# Reading the interface of a minibinder for an Archaeoglobus ACT domain

The target is a CASTOR ACT domain-containing protein from Archaeoglobus, possibly just one domain of it.

Target sequence: MKAKLHPEKFAVVKTDEIPKDFFAIVKLSEITAVVPEGALTNLKVKEAEYGFRLITFDVDLSFDTVGFISKISRALAEANIPILVYSSYHTDHILIKEDFVEGAIETLRNIGFLIEEG

Starting design, a 94-residue minibinder: GEEERRRRRLREVIEEAFEEMRDYPELDGLKEEALELVESGRLEDVLPEIFEYARRYRAAARRSPRARIILALLAAFARAAARILGFDFLFLVQ

Predicted starting complex, target first:
């Protein structure tokens, strides 16, 4: 099973405008977006949390399976590693604060992932 | 048609989720509520119901390994439900 640790740092931001450059966006009453930190200079944000790293899982998942994310999120929870889970139509991702990334990689390797660092 | 396929897939996801949650009977009410929503055709309300349960445990998760694992399991359930319903989602597990 493969996962990619992205080289960039990301912020999770609340904003009233759609960012020019974003990894992910969720819109309810306000926009919550996952944005590369280098893209923030031209974005007016209401709130921001910085210092996230992104892991993308390269696994051929059934569209609606529960067990894969349960295995990952449970293992990280047992290791006391806080995560944000982002799921899109094709892929699953987690965001992890930089201080927890080494422990997260070790945890994922222990449950069978090959982590590619880019 | 498509609604019936979505209903069938959502029922399957609920059963799979509650197999993963078998050791957490505090979540049995969610199974009953989610199945009732599916049977009554209120499929779009399943995801909000999962989030309502998650809200109950989010404050406790900083101090309770059990609550943290419950949130992790609810995240997996929400992810699968969201994909059937056609939504992206973002979910904090702490």
């Amino acid at each position: 099973m493969k996962a990619k640790l992205h080289p960039e740092k990301f912020a999770v931001v609340k904003t009233d405008e759609i960012p020019k450059d974003f990894f992910a966006i969720v819109k309810l009453s306000e926009i919550t977006a996952v944005v590369p930190e280098g893209a923030l200079t031209n974005l007016k944000v209401k709130e921001a949390e910085y210092g996230f790293r992104l892991i993308t899982f390269d696994v051929d998942l059934s569209f609606d399976t529960v067990g894969f994310i349960s295995k990952i999120s449970r293992a990280l929870a047992e290791a006391n590693i806080p995560i944000l889970v982002y799921s899109s139509y094709h892929t699953d991702h987690i965001l992890i604060k930089e201080d927890f990334v080494e422990g997260a990689i070790e945890t994922l390797r222990n449950i069978g992932f090959l982590i590619e660092e880019g | 048609g498509e609604e019936e396929r979505r209903r069938r897939r959502l029922r399957e996801v609920i059963e799979e989720a509650f197999e993963e949650m078998r050791d957490y009977p505090e979540l049995d009410g969610l199974k009953e509520e989610a199945l009732e929503l599916v049977e009554s055709g209120r499929l779009e309300d399943v995801l909000p119901e999962i989030f309502e349960y998650a809200r109950r445990y989010r404050a406790a998760a900083r101090r309770s390994p059990r609550a943290r694992i419950i949130l992790a399991l609810l995240a997996a359930f929400a992810r699968a439900a969201a994909r059937i319903l056609g939504f992206d989602f973002l979910f904090l597990v702490q």

The site includes the target's helix around S70 and R74, the preceding loop with D64, T65 and V66, and the strand from I83 to S88. The binder meets it with its first and fourth helices and a C-terminal strand. All structures here are computed, and every verdict on binding comes from a prediction about the interface, not a measurement. Each round mutates the best design so far, called the parent.

1. What happens with D88L and V93L, on either side of the binder's strand? The variant is expected to be a much weaker binder, and it cannot be placed reliably on the target. In the parent, D88 hydrogen-bonds to target Y86, while V93 packs and pairs backbones with target I83. Leucine cannot make aspartate's bond and suits an extended backbone less than valine, so either mutation could be responsible.

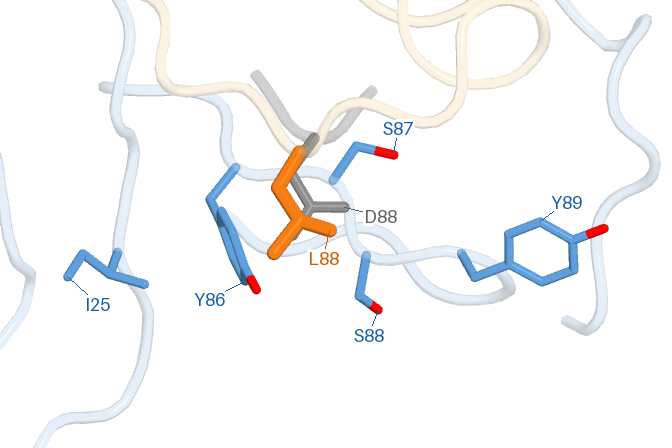
Binder D88L near target Y86 and S88, with the old side chain gray, the new one orange and target residues blue. Throughout, dashed lines are the polar contacts of just the one model drawn; only those that persist from model to model count as bonds in the text.

2. How do A17N, in the first helix, and L92I, in the strand, fare together? They are predicted to be strongly deleterious. The parent's A17 rests on target V66 and its L92 on target L84. With no trustworthy model of the new complex, a polar amide against valine is only a suspect, as is isoleucine's different branching.

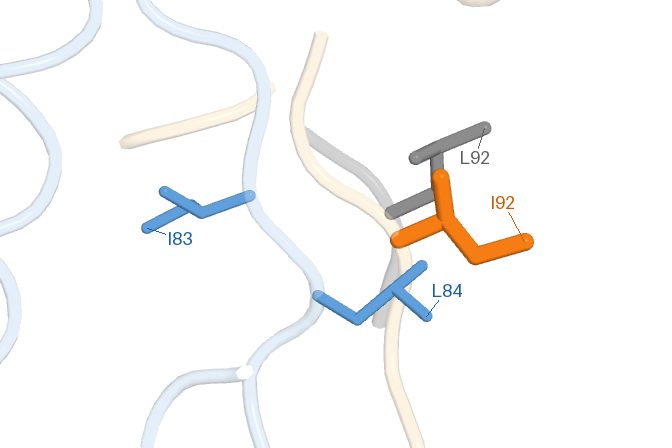
Binder L92I beside target I83 and L84.

3. What about V13M with A17S, both in the first helix? This pair is expected to hurt, and the binder's position becomes uncertain. Its V13 and A17 ordinarily lie against target D64 and V66. Both polar replacements for A17 appear in losing variants, which suggests a nonpolar preference, though neither comes alone.

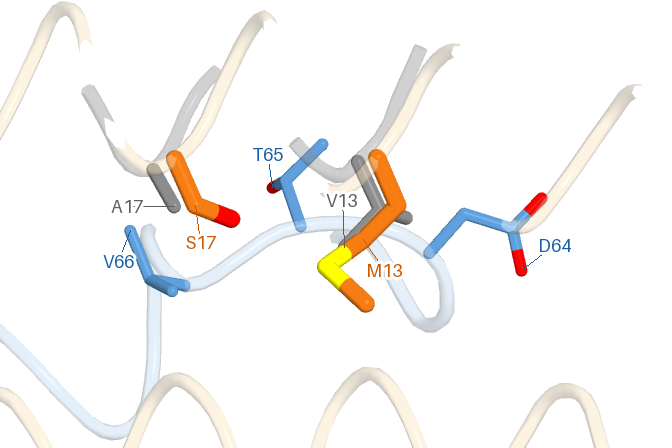
Binder V13M and A17S near target D64, T65 and V66.

4. Where do the helix mutations R9L and A72H lead? They yield what is expected to be a far weaker binder, with no dependable docking. Leucine cannot keep binder R9's salt bridge to target D64. Binder A72 sits close enough to target S73 to hydrogen-bond through its backbone, so a histidine ring may also crowd the helices.

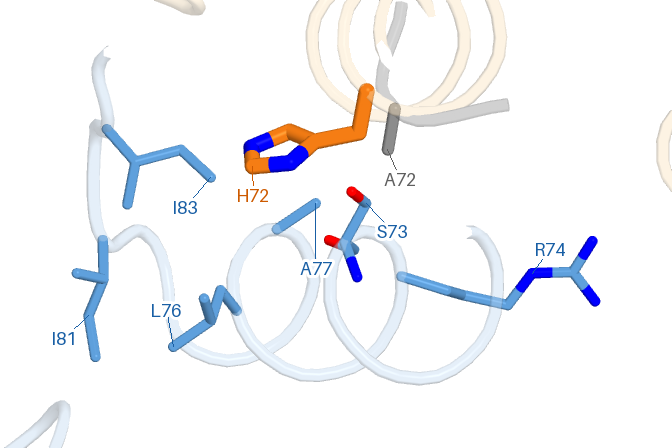
Binder A72H facing target S73, R74 and A77.

5. What is the effect of E16R and E20Q in the first helix? The combination is expected to hurt badly, leaving the complex ill-defined. Binder E16 hydrogen-bonds to target T65 and the backbone of V66 and G67, while binder E20 bonds to target S70. Arginine's side chain cannot accept hydrogen bonds as a carboxylate does, which may matter more than the milder glutamine swap.

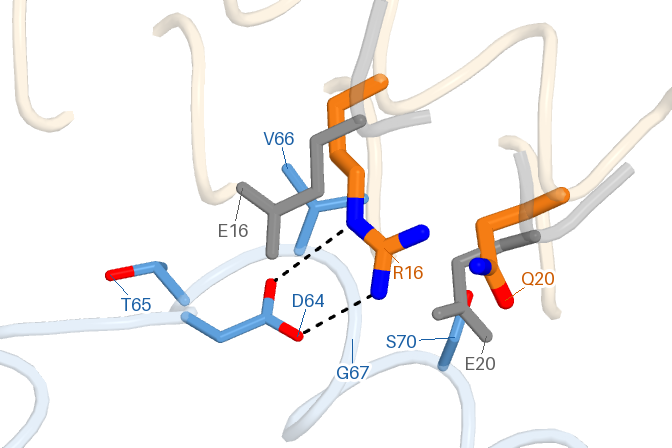
Binder E16R and E20Q near target T65, V66, G67 and S70.

6. How does the strand respond to F89Q? This single mutation is predicted to be highly deleterious, and no reliable complex emerges. Binder F89 packs on target S87 and pairs backbones with it. Glutamine has the same backbone groups, so the likelier problem is losing a hydrophobic side chain that steadies the strand.

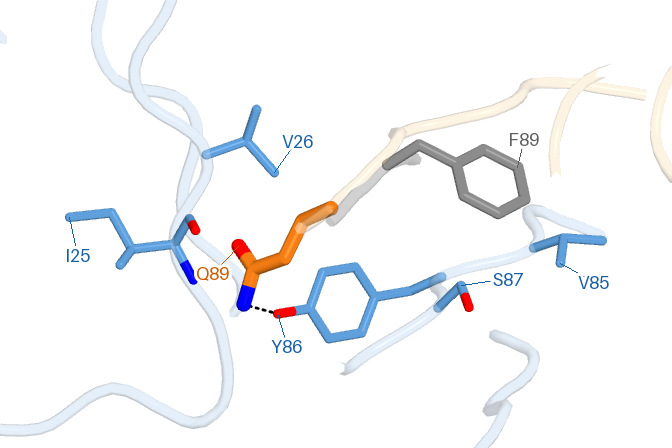
Binder F89Q near target V85, Y86 and S87.

7. What does Q94I do at the binder's C-terminus? It is expected to hurt, and the binding arrangement is left in doubt. The parent's Q94 only grazes target P82, so its contacts do not explain the loss.

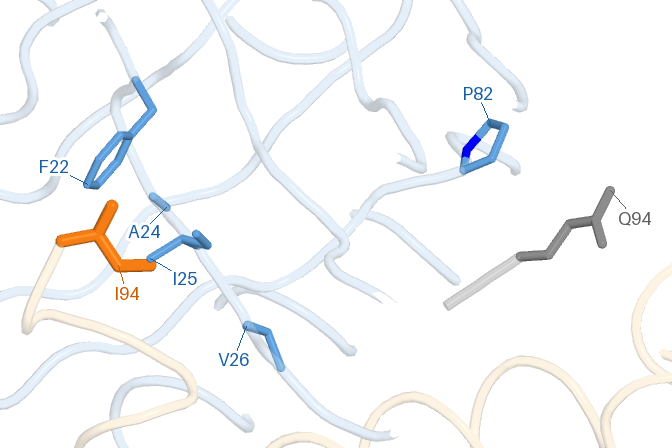
Binder Q94I laid onto the parent's pose, with target F22, V26 and P82.

8. What follows from L92R in the strand? The result is expected to be a much stronger binder, and it becomes the parent. Like leucine, R92 packs on target L84, but it also forms a salt bridge with target E49. Arginine's long stem and charged tip plausibly suit a hydrophobic spot with an acid beyond it. Binder L90 also gains packing on target L84, although a few contacts fade, including binder D88's bond to target Y86.

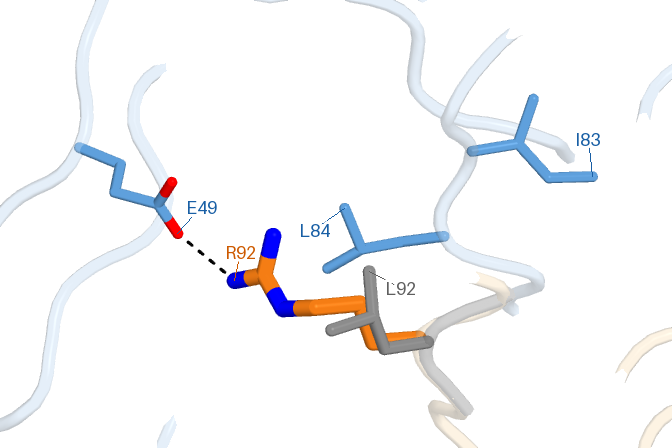
Binder L92R with target E49, I83 and L84.

9. What comes of P65L and L73D in the fourth helix? Together they are predicted to be neutral, so the parent stays. Both positions start with little or no target contact. Binder L65 now packs on target E78, and binder D73 gains a hydrogen bond to target S70 and a salt bridge to R74. Meanwhile binder E16 and E20 lose bonds to target G67 and S70, perhaps cancelling the gains.

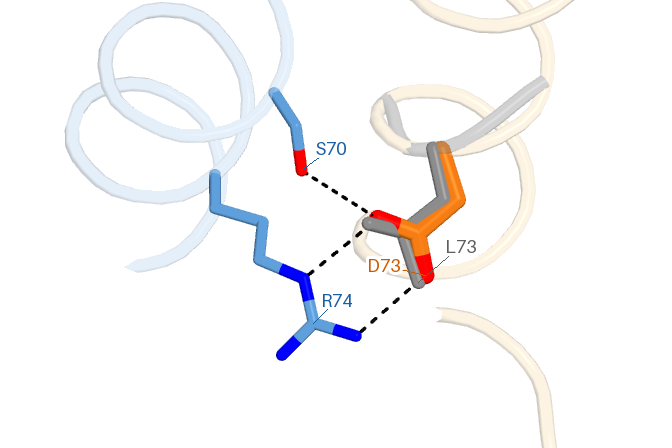
Binder L73D beside target S70 and R74.

10. How about R83N in the fourth helix with L90G in the strand? The pair is expected to hurt severely, and the model cannot settle on a placement. Binder R83 makes a salt bridge to target D92 and hydrogen bonds to S87 and the backbone of Y89 and T91. Binder L90 covers target V26, L84 and Y86. Asparagine is short and uncharged, and glycine has no side chain to bury, so both are plausible causes.

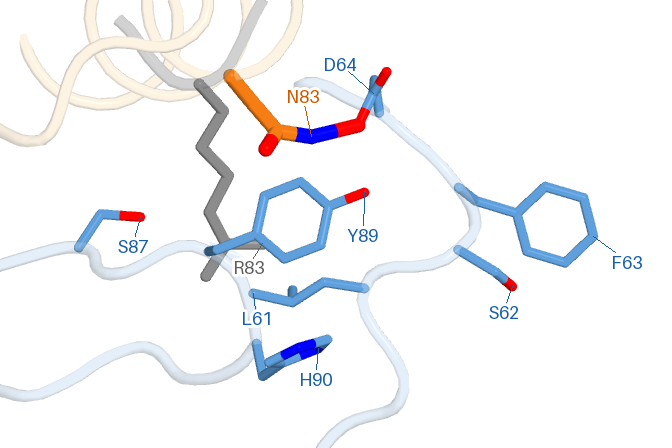
Binder R83N near target F63, S87, Y89 and H90.

11. What do R68K and L73V do in the fourth helix? This version is expected to be a weaker binder. Binder K68 keeps arginine's hydrogen bond to target N80 but not its packing. Binder V73 gains contact with target R74 as binder I69 loses it, and binder E16 lets go of target G67. The blame cannot be divided between the mutations.

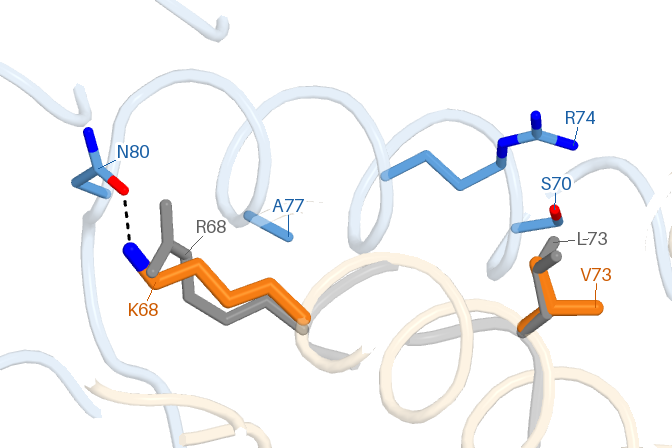
Binder R68K and L73V with target S70, R74, A77 and N80.

12. What happens when the helices take E16L and I69N? The outcome is predicted to be strongly deleterious. Binder L16 lacks glutamate's hydrogen bonds and only brushes target V66. Binder N69 gives up isoleucine's packing on target R74 and E78. New contacts from binder A72 and L73 to target R74 apparently cannot compensate.

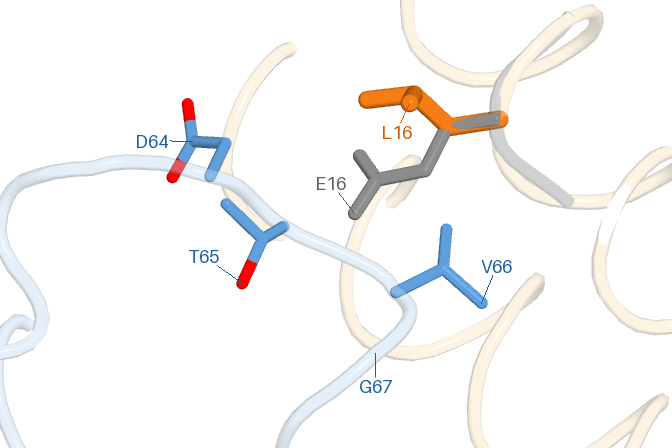
Binder E16L near target D64, T65, V66 and G67.

13. And E16L by itself? It too is expected to give a much weaker binder, this time without a credible docked structure. So I69N is not needed for a large loss. Along with the earlier arginine variant, this suggests that the target's T65 hydroxyl and neighboring backbone call for a hydrogen-bond acceptor at binder position 16.

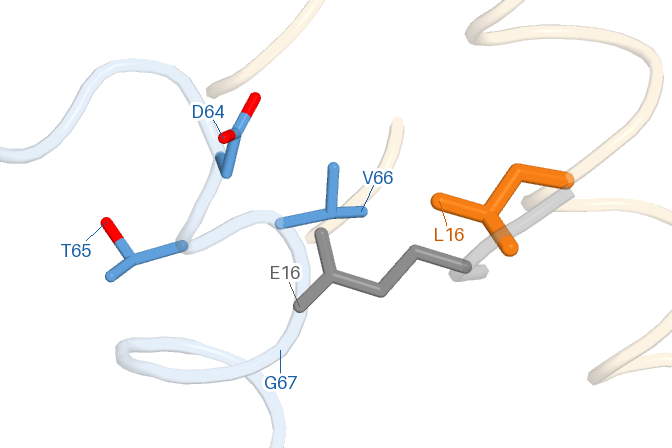
Binder E16L alone, with target T65, V66 and G67.

14. What does F77I change in the fourth helix? The mutation is expected to hurt. Either side chain makes only glancing contact with target V66, yet binder E16 loses its packing there and its bond to target G67. The effect may be indirect, with the phenyl ring helping to position the binder's helices.

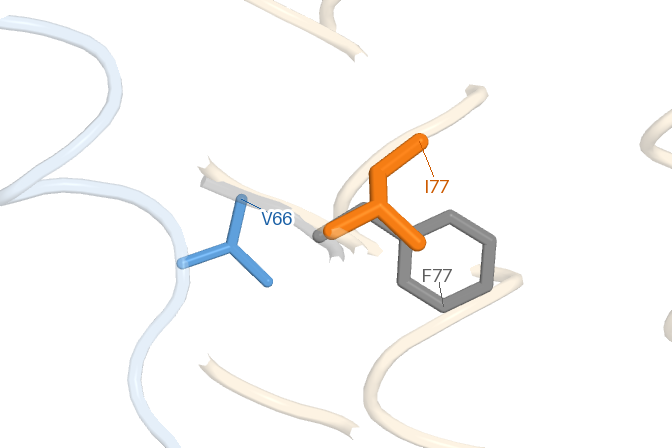
Binder F77I near target V66.

15. How does L90Q fare in the strand? It is predicted to be deleterious. Binder L90 spans target V26, L84 and Y86, whereas glutamine keeps only Y86. A polar amide is probably a poor cover for this hydrophobic patch.

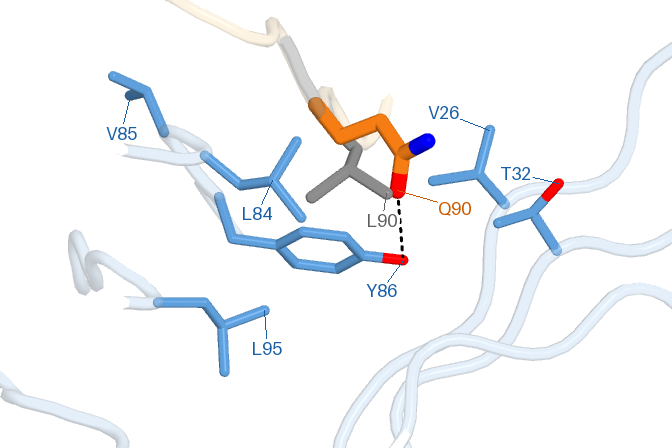
Binder L90Q with target V26, L84 and Y86.

16. What about F89D and F91M in the strand? This variant is expected to be a far weaker binder, and its docking is unresolved. The parent's F89 and F91 pair backbones with target S87 and V85, and F89 packs on both. Aspartate is charged and forms strands poorly, so a loss fits the F89Q result, though F91M may contribute.

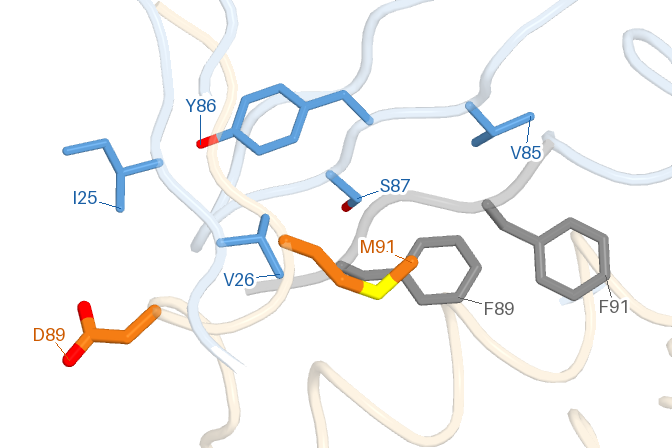
Binder F89D and F91M laid onto the parent's pose, with target V85, Y86 and S87.

17. What do F89I and L90I do to the same strand? They are expected to help, and both pass into the new parent. Binder I89 loses the ring's packing but keeps the backbone pairing with target S87. Binder I90 still covers target V26, L84 and Y86 and adds T32. Isoleucine is hydrophobic and favors strands, which may explain why it works where polar residues do not, though neither mutation is tested alone.

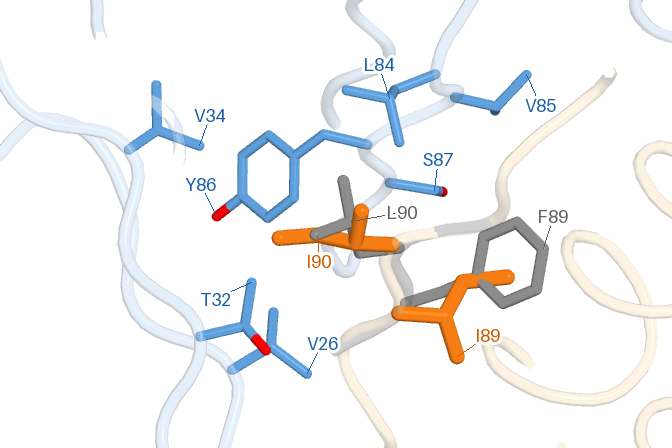
Binder F89I and L90I with target V26, T32, L84, Y86 and S87.

18. What is the effect of A80G in the fourth helix with Q94Y at the C-terminus? The pair is predicted to be beneficial and is kept. Binder position 80 scarcely meets target T65 and V66 either way. In this parent, Q94 hydrogen-bonds to target N80 and packs on P82. Tyrosine keeps both, packs on target A77 and N80, and bonds to the I81 backbone. A ring with a polar tip offers what isoleucine could not, so it is the likelier contributor, but A80G may share the credit.

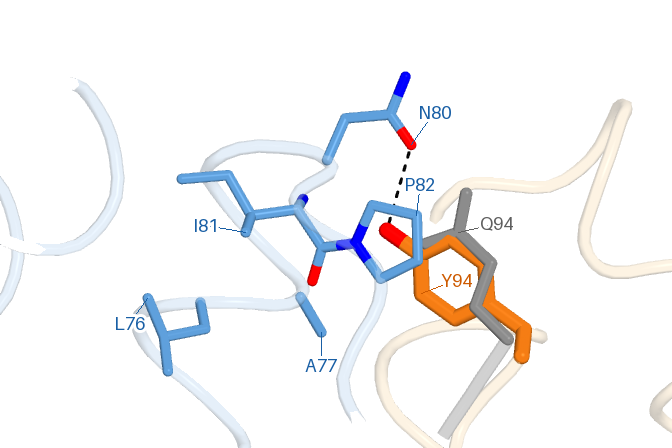
Binder Q94Y with target A77, N80, I81 and P82.

The best design carries A80G, F89I, L90I, L92R and Q94Y. It has a confidently modelled interface and is expected to be a much stronger binder than the starting design.

Final sequence: GEEERRRRRLREVIEEAFEEMRDYPELDGLKEEALELVESGRLEDVLPEIFEYARRYRAAARRSPRARIILALLAAFARGAARILGFDIIFRVY

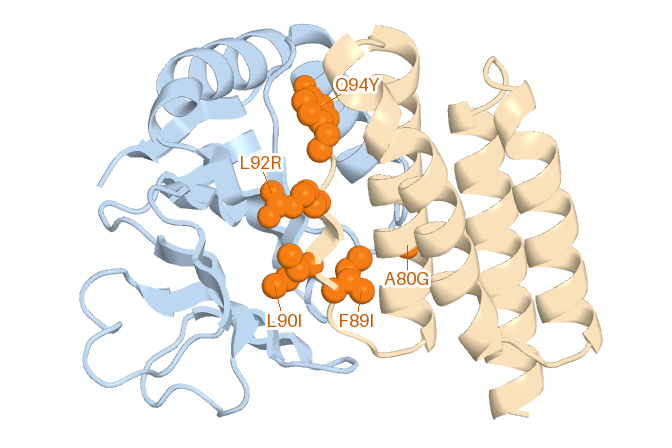
The final complex, with the target pale blue, the binder pale orange and side chains that differ from the start as orange spheres.

So what does this target want? The predictions favor a binder strand paired with target I83, V85 and S87. That strand does best with hydrophobic residues at 89 and 90, the latter covering target V26, L84 and Y86. Arginine at binder position 92, reaching across target L84 to E49, is the clearest single gain, and tyrosine at 94 appears to suit the surface around target N80 and P82.

In the binder's helices, the predictions favor keeping E16 against the target's T65 loop and F77 despite its scant contact. Less directly, they support small nonpolar residues at binder positions 17 and 72, packing from I69, and R83 joining R79 at target D92. They argue against polar residues at binder positions 89 and 90, isoleucine at 94, and any replacement for E16 that cannot accept hydrogen bonds.